# Fitting a minibinder to a response regulator receiver

The surface our binder covers is a patch of helices, strands and loops where oily side chains lie among charged ones. It belongs to a response regulator receiver protein from Desulfonatronospira, possibly just one domain of it. Every structure and binding effect here is computed, not measured.

Target sequence: MTTSQVLFISTEDHDEQVQNMLVDYGVQVTKISSMQELKEPETKGEYSIVFLDLDLPCVSNNSIYWLRKMTGQAWIIGLSSKRYHPELKESMRSDIFAVLGKPAHSRELQYCLHSLFDLQDG

Starting binder, 87 residues: DEREFLADFLIRQVLRVLYANLDDGDDEESEGEIKEAIERIFRLFAKFLSKEEIREIFEDEHKELSKKEPELARLFEYAFEALEKLN

In silico complex, binder last:
Amino acid sequence: MTTSQVLFISTEDHDEQVQNMLVDYGVQVTKISSMQELKEPETKGEYSIVFLDLDLPCVSNNSIYWLRKMTGQAWIIGLSSKRYHPELKESMRSDIFAVLGKPAHSRELQYCLHSLFDLQDG
Amino acid sequence: DEREFLADFLIRQVLRVLYANLDDGDDEESEGEIKEAIERIFRLFAKFLSKEEIREIFEDEHKELSKKEPELARLFEYAFEALEKLN
Repeated sequence: MTTSQVLFISTEDHDEQVQNMLVDYGVQVTKISSMQELKEPETKGEYSIVFLDLDLPCVSNNSIYWLRKMTGQAWIIGLSSKRYHPELKESMRSDIFAVLGKPAHSRELQYCLHSLFDLQDG
Repeated sequence: DEREFLADFLIRQVLRVLYANLDDGDDEESEGEIKEAIERIFRLFAKFLSKEEIREIFEDEHKELSKKEPELARLFEYAFEALEKLN
């Protein structure tokens, strides 16, 4: 079975709690500090989910569009200190699955992962 | 209360779409995409909430927002339209 690959794009260490929850869920996690690192052979590939720090200066509708192309159409879960993102309106309509606060609450993450990884019929 | 937590989480996901598009005006293409985004959110939460529970949550929120943020409350029509498409 294909192992779900999860990508983190963040420069902050407070993401450790989210990463620990993902490891407990049994997924493979890759962390990088910028979208440009996806060009490197060791990180290039398909991912099912991308956790993206929306506070990063490189984040824009265009860069999110490219991120999805580079990752094989991964769903993006944003991490953000803000509730209002007018500069990302195209991404909010088309590319971003959910936005979590900082720090991300474990129950919110569980709902997101349950929704994304529940590929088994009952 | 798990129901209240889930309602708050759902509201916040819909509001992030509405907030991002607050100044979008009368663009019909954007209107359709906004409704589709909200429909996706509702379908994901349909595993946990019935259509009637979702309607009740958003009717209550709409009343509160109409007092404080009438421009955002106006956009709730997108959410109610998306809800009517939910099976």

Each step mutates the reference, meaning the best design so far. All mutations are in the binder, whose first two helices face the target.

## The middle of helix 1

Problem: What does F9Y+N21G+F48L do in step 1?

Solution: It brings a large predicted loss. Originally, F9 rests on target L100, E108 and Y111, N21 hydrogen-bonds to target R93, and F48 lies against target Y111 and H114. The variant cannot be placed reliably, so its contacts are unknown.

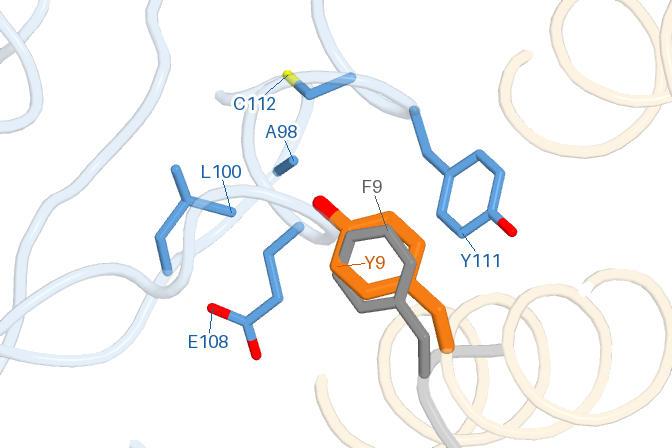
F9Y near target L100, E108 and Y111, with the old side chain gray, the new one orange and target residues blue. Throughout, dashed lines are the polar contacts of just the one model drawn; the description keeps to bonds found in a majority of the models.

Problem: How does F9M+L22F+A37V fare in step 2?

Solution: It ranks far lower, with no dependable structure. Methionine removes the flat ring at position 9, and valine may crowd target R93, which A37 touches. Loop residue L22 has no steady partner.

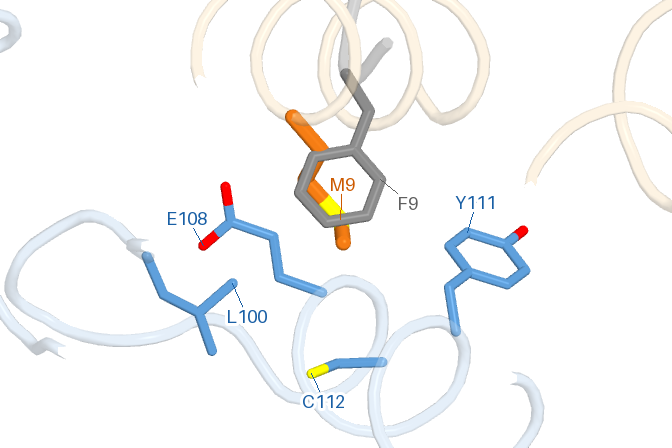
F9M beside target L100, E108, Y111 and C112.

Problem: In step 3, what comes of F5R+R16Y+L72V?

Solution: It scores level with the reference, which stays. R5 trades phenylalanine's contacts with target R107, E108 and Y111 for H105. Y16 gives up arginine's hydrogen bond to the target's F97 backbone for one to the K82 backbone, and reaches target R83 and Y84. Position 72 stays off the interface.

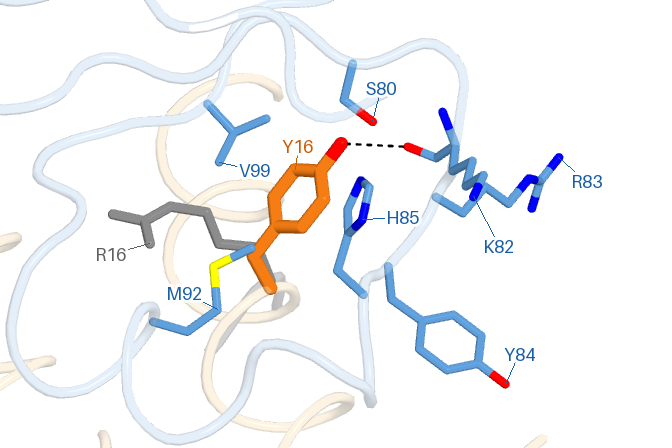
R16Y among target K82, R83, Y84, M92 and V99.

Problem: What about R12E+R16Y+Y19R in step 4?

Solution: This is a predicted gain and becomes the reference. Y16 settles against target R83, H85 and V99, where a neutral ring may suit the positive neighborhood better than arginine. The other contacts do not explain the gain: E12 turns a salt bridge with target E108 into a pairing of like charges, and R19 only grazes target Y84, where tyrosine rested.

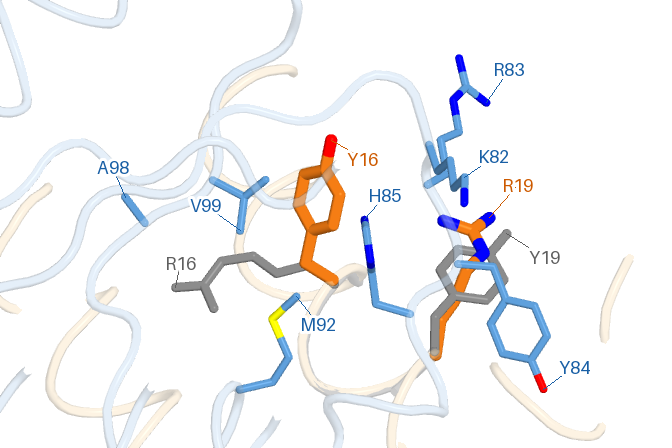
R16Y and Y19R near target R83, Y84, H85 and V99.

## Around the target's R107 and Y111

Problem: Where does L6A+N21M+L44F land in step 5?

Solution: It lands far below the reference, and its placement is uncertain. Alanine shortens the side chain touching target Y111, methionine cannot repeat N21's hydrogen bond to target R93, and phenylalanine may be too bulky beside target F97 and S115.

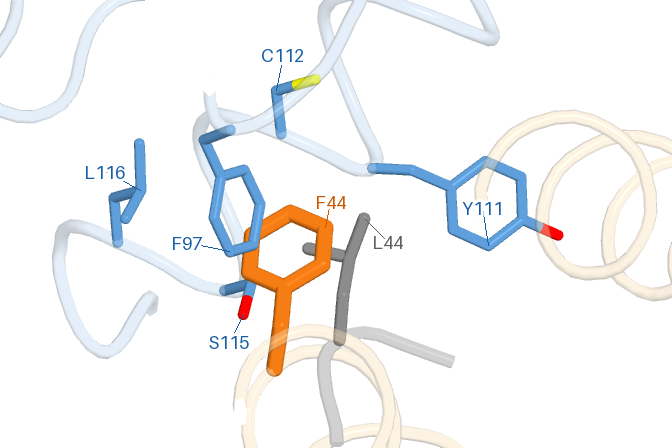
L44F near target F97 and S115.

Problem: Step 6 tries E2W+L6Q+R40N. What happens?

Solution: Binding is much less likely, by the model. W2 lies on target R107 and Y111 but loses glutamate's salt bridge, and N40 drops the hydrogen bond to the target's R93 backbone. New contacts with target Y111, a hydrogen bond from Q6 and packing from F45, apparently do not compensate.

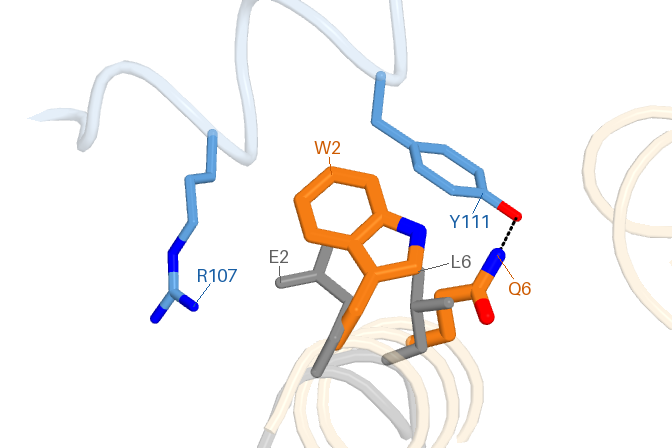
E2W and L6Q beside target R107 and Y111.

Problem: What does step 7 show for F5E+L22V+F48W?

Solution: The set is predicted to be harmless, without displacing the reference. E5 exchanges ring packing for a salt bridge to target R107, W48 reaches target H114 as well as Y111, and V22 brushes target Y84. Meanwhile, E2 loses its hydrogen bond to target Y111.

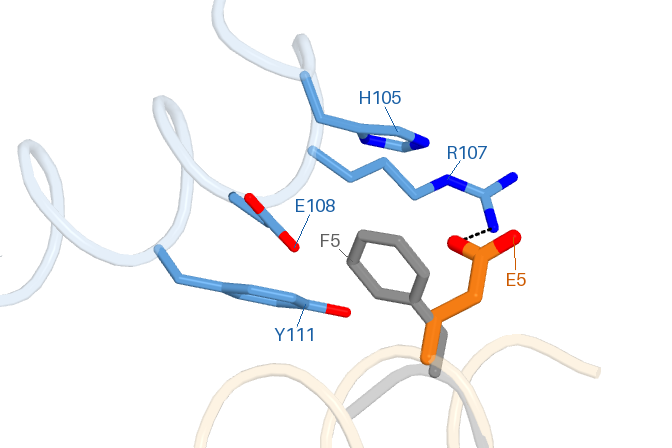
F5E near target R107, E108 and Y111.

Problem: How does F5E+S30I+L44T compare in step 8?

Solution: It ranks higher, and all three mutations carry forward. E5 again pairs with target R107. I30 presses against target R93, which serine hardly reached, while the smaller T44 eases away from target F97 and S115. Since F5E also appears in the level step 7, its companions may matter here, perhaps through isoleucine covering the arginine's hydrocarbon stem.

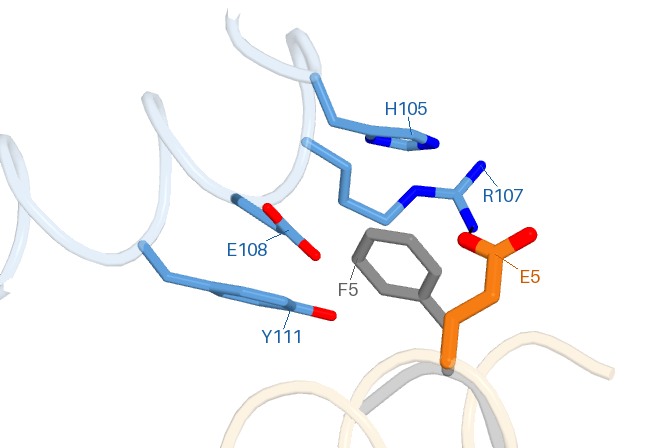
F5E with target H105, R107, E108 and Y111.

## The charged rim

Problem: What follows from E2A+E33F+K47F in step 9?

Solution: A large predicted loss follows. On helix 2, F33 still touches target R93 but cannot form a salt bridge, and F47 forfeits the bridge to target D118. A2 scarcely reaches target R107. Losing these complementary charges is a plausible cause.

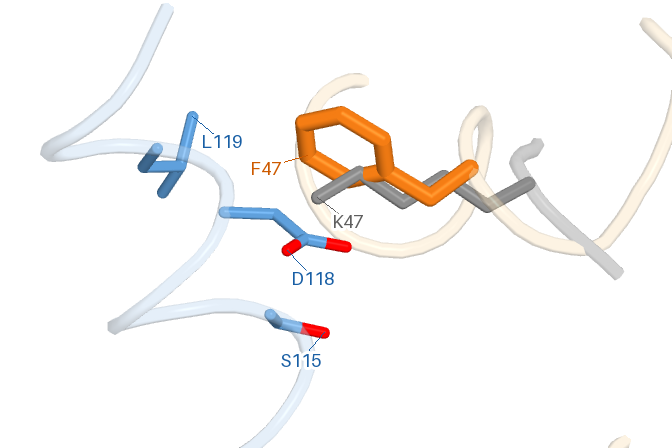
K47F near target S115 and D118.

Problem: And E12Y+E33Y+R40Q in step 10?

Solution: It scores far below the reference. Despite neighboring target E108, E12 bridges to target R83 in the reference, and tyrosine loses that link. Y33 loses the bridge to target R93, and Q40 leaves target W75. Y16 gains hydrogen bonds to target S80 and the K82 backbone, seemingly too little in return.

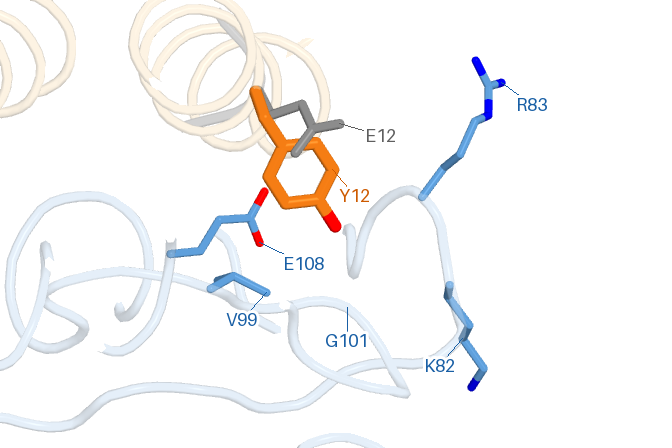
E12Y among target K82, R83, V99 and E108.

## Along the two helices

Problem: What is the effect of E2K+F9I+V17I in step 11?

Solution: It is predicted to be very harmful, and no trustworthy complex emerges. Lysine puts a positive charge near target R107, while branched isoleucine may fit poorly where F9 spans target L100, E108, Y111 and C112. V17 only skims target M92.

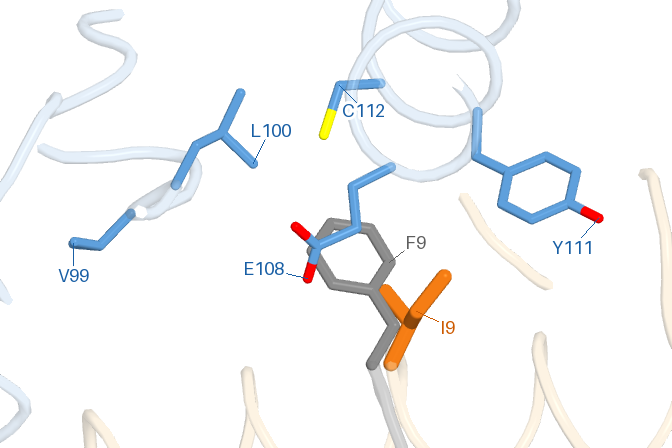
F9I beside target L100, E108, Y111 and C112.

Problem: Step 12 combines E2A+Y16P+R40Q. How does it rank?

Solution: It ranks far lower and has no reliable placement. Proline removes the ring lying on target R83, H85, M92 and V99, and probably disrupts helix 1. The other mutations shorten side chains that touch target R107 and W75.

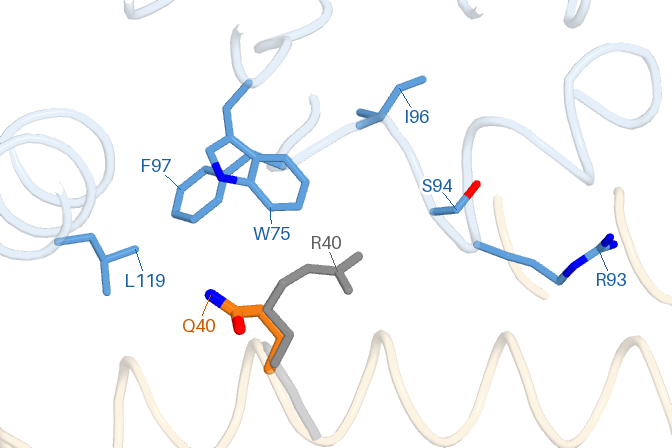
R40Q near target W75, R93 and F97, with the variant laid onto the earlier design's pose.

Problem: What does D1S+A46S+F48W yield in step 13?

Solution: It is predicted to be helpful and becomes the reference. At the end of helix 2, the broader W48 covers target Y111 and H114, where phenylalanine now reaches only Y111. Neither serine contacts the target steadily. Tryptophan is therefore the likeliest contributor, though it is never tested alone and step 7 showed no net gain with it.

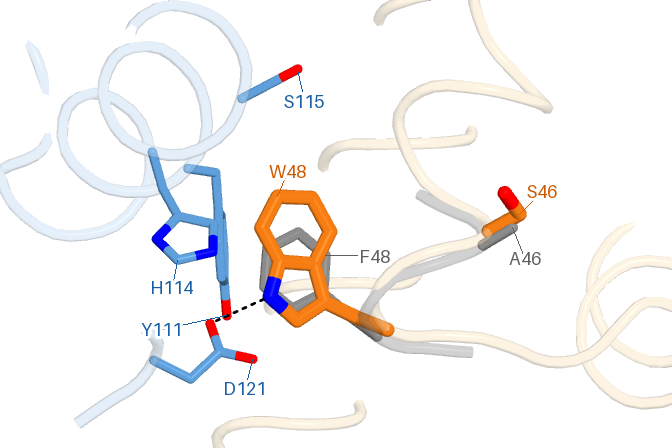
F48W and A46S, with target Y111, H114 and S115.

Problem: How does I34F+R40V+W48Y do in step 14?

Solution: The model finds it much less likely to bind and cannot place it with confidence. Phenylalanine may crowd target R93, valine cannot supply R40's hydrogen bond to that residue's backbone, and tyrosine offers target Y111 and H114 a smaller ring.

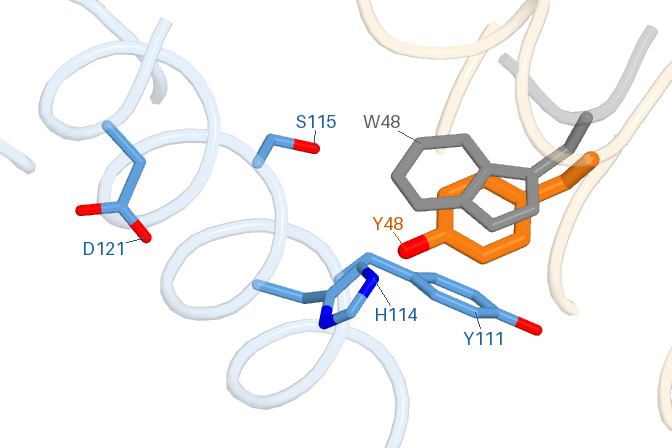
W48Y beside target Y111 and H114.

Problem: In step 15, what comes of L6F+F9I+Y16K?

Solution: The result is a large predicted loss, with unknown contacts. F6 adds bulk by target Y111, I9 removes the neighboring ring, and K16 brings positive charge toward target R83. Any of these could be responsible.

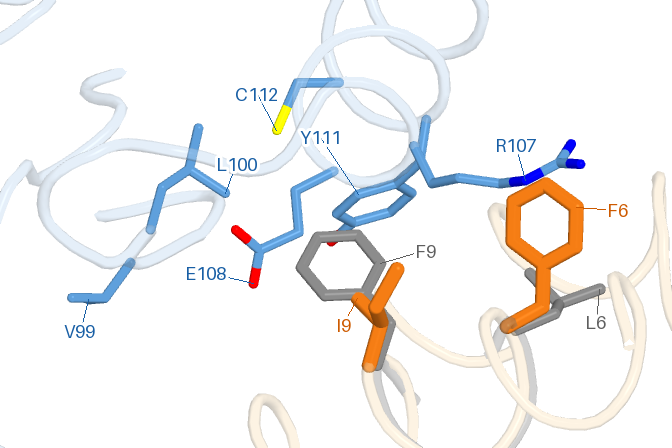
F9I and L6F near target L100, E108 and Y111.

## The binder's loop and its neighbors

Problem: Where does E2I+R19Y+D24I stand in step 16?

Solution: It scores below the reference. Y19 returns to target Y84 and removes a positive charge near target R83, which looks favorable. However, I2 loses the salt bridge to target R107 and I24 the one to target K89, which probably outweighs that.

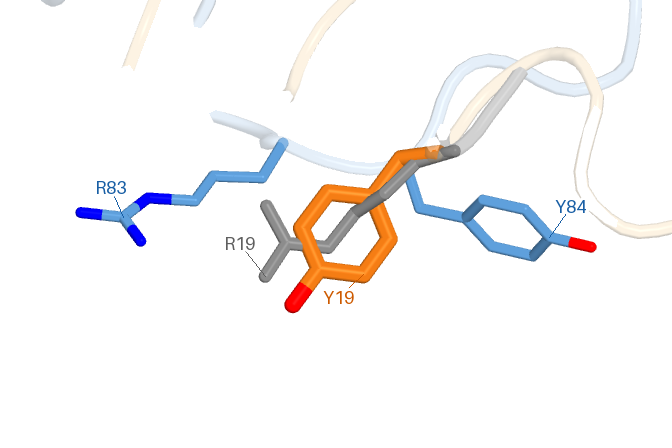
R19Y beside target R83 and Y84.

Problem: What does V17M+A20M+D23L do in step 17?

Solution: It ranks far lower, without a dependable structure. A20 sits against target K89 and M92, with V17 nearby, so the methionines may overfill the space. Leucine also cannot keep D23's salt bridge to target K89.

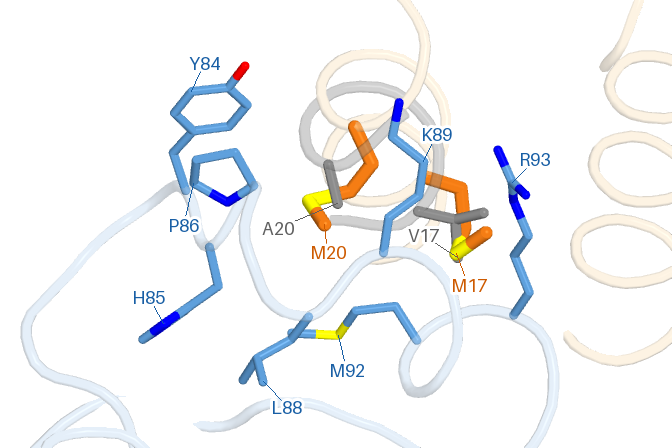
A20M and V17M near target K89, M92 and R93.

## The whole interface

The best design comes from step 13 and carries D1S+F5E+R12E+R16Y+Y19R+S30I+L44T+A46S+F48W. It ranks far above the start, with a confidently predicted interface.

Final binder: SEREELADFLIEQVLYVLRANLDDGDDEEIEGEIKEAIERIFRTFSKWLSKEEIREIFEDEHKELSKKEPELARLFEYAFEALEKLN

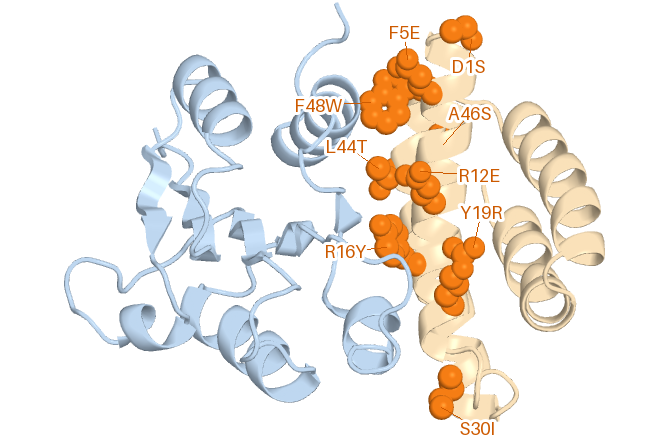
The final complex, with the target pale blue, the binder pale orange and side chains that differ from the start as orange spheres.

Because mutations arrive in groups, preferences at single positions are inferences. The predictions favor aromatic anchors: F9 on target L100 and Y111, Y16 between target R83 and M92, and W48 on target Y111 and H114. L6 adds packing on target Y111, and Q13 hydrogen-bonds to the target's V99 backbone.

Around these, the predictions favor matching charges: E2 and E5 for target R107, D23 and D24 for target K89, E33 for target R93, and K47 for target D118. Target R93 also takes hydrogen bonds from N21 and R40, and nonpolar packing from I30, I34 and A37.

Designs that replace F9, enlarge A20 or A37, put proline in helix 1, or trade the rim's salt bridges for hydrophobic side chains all rank lower, so these are the changes to avoid.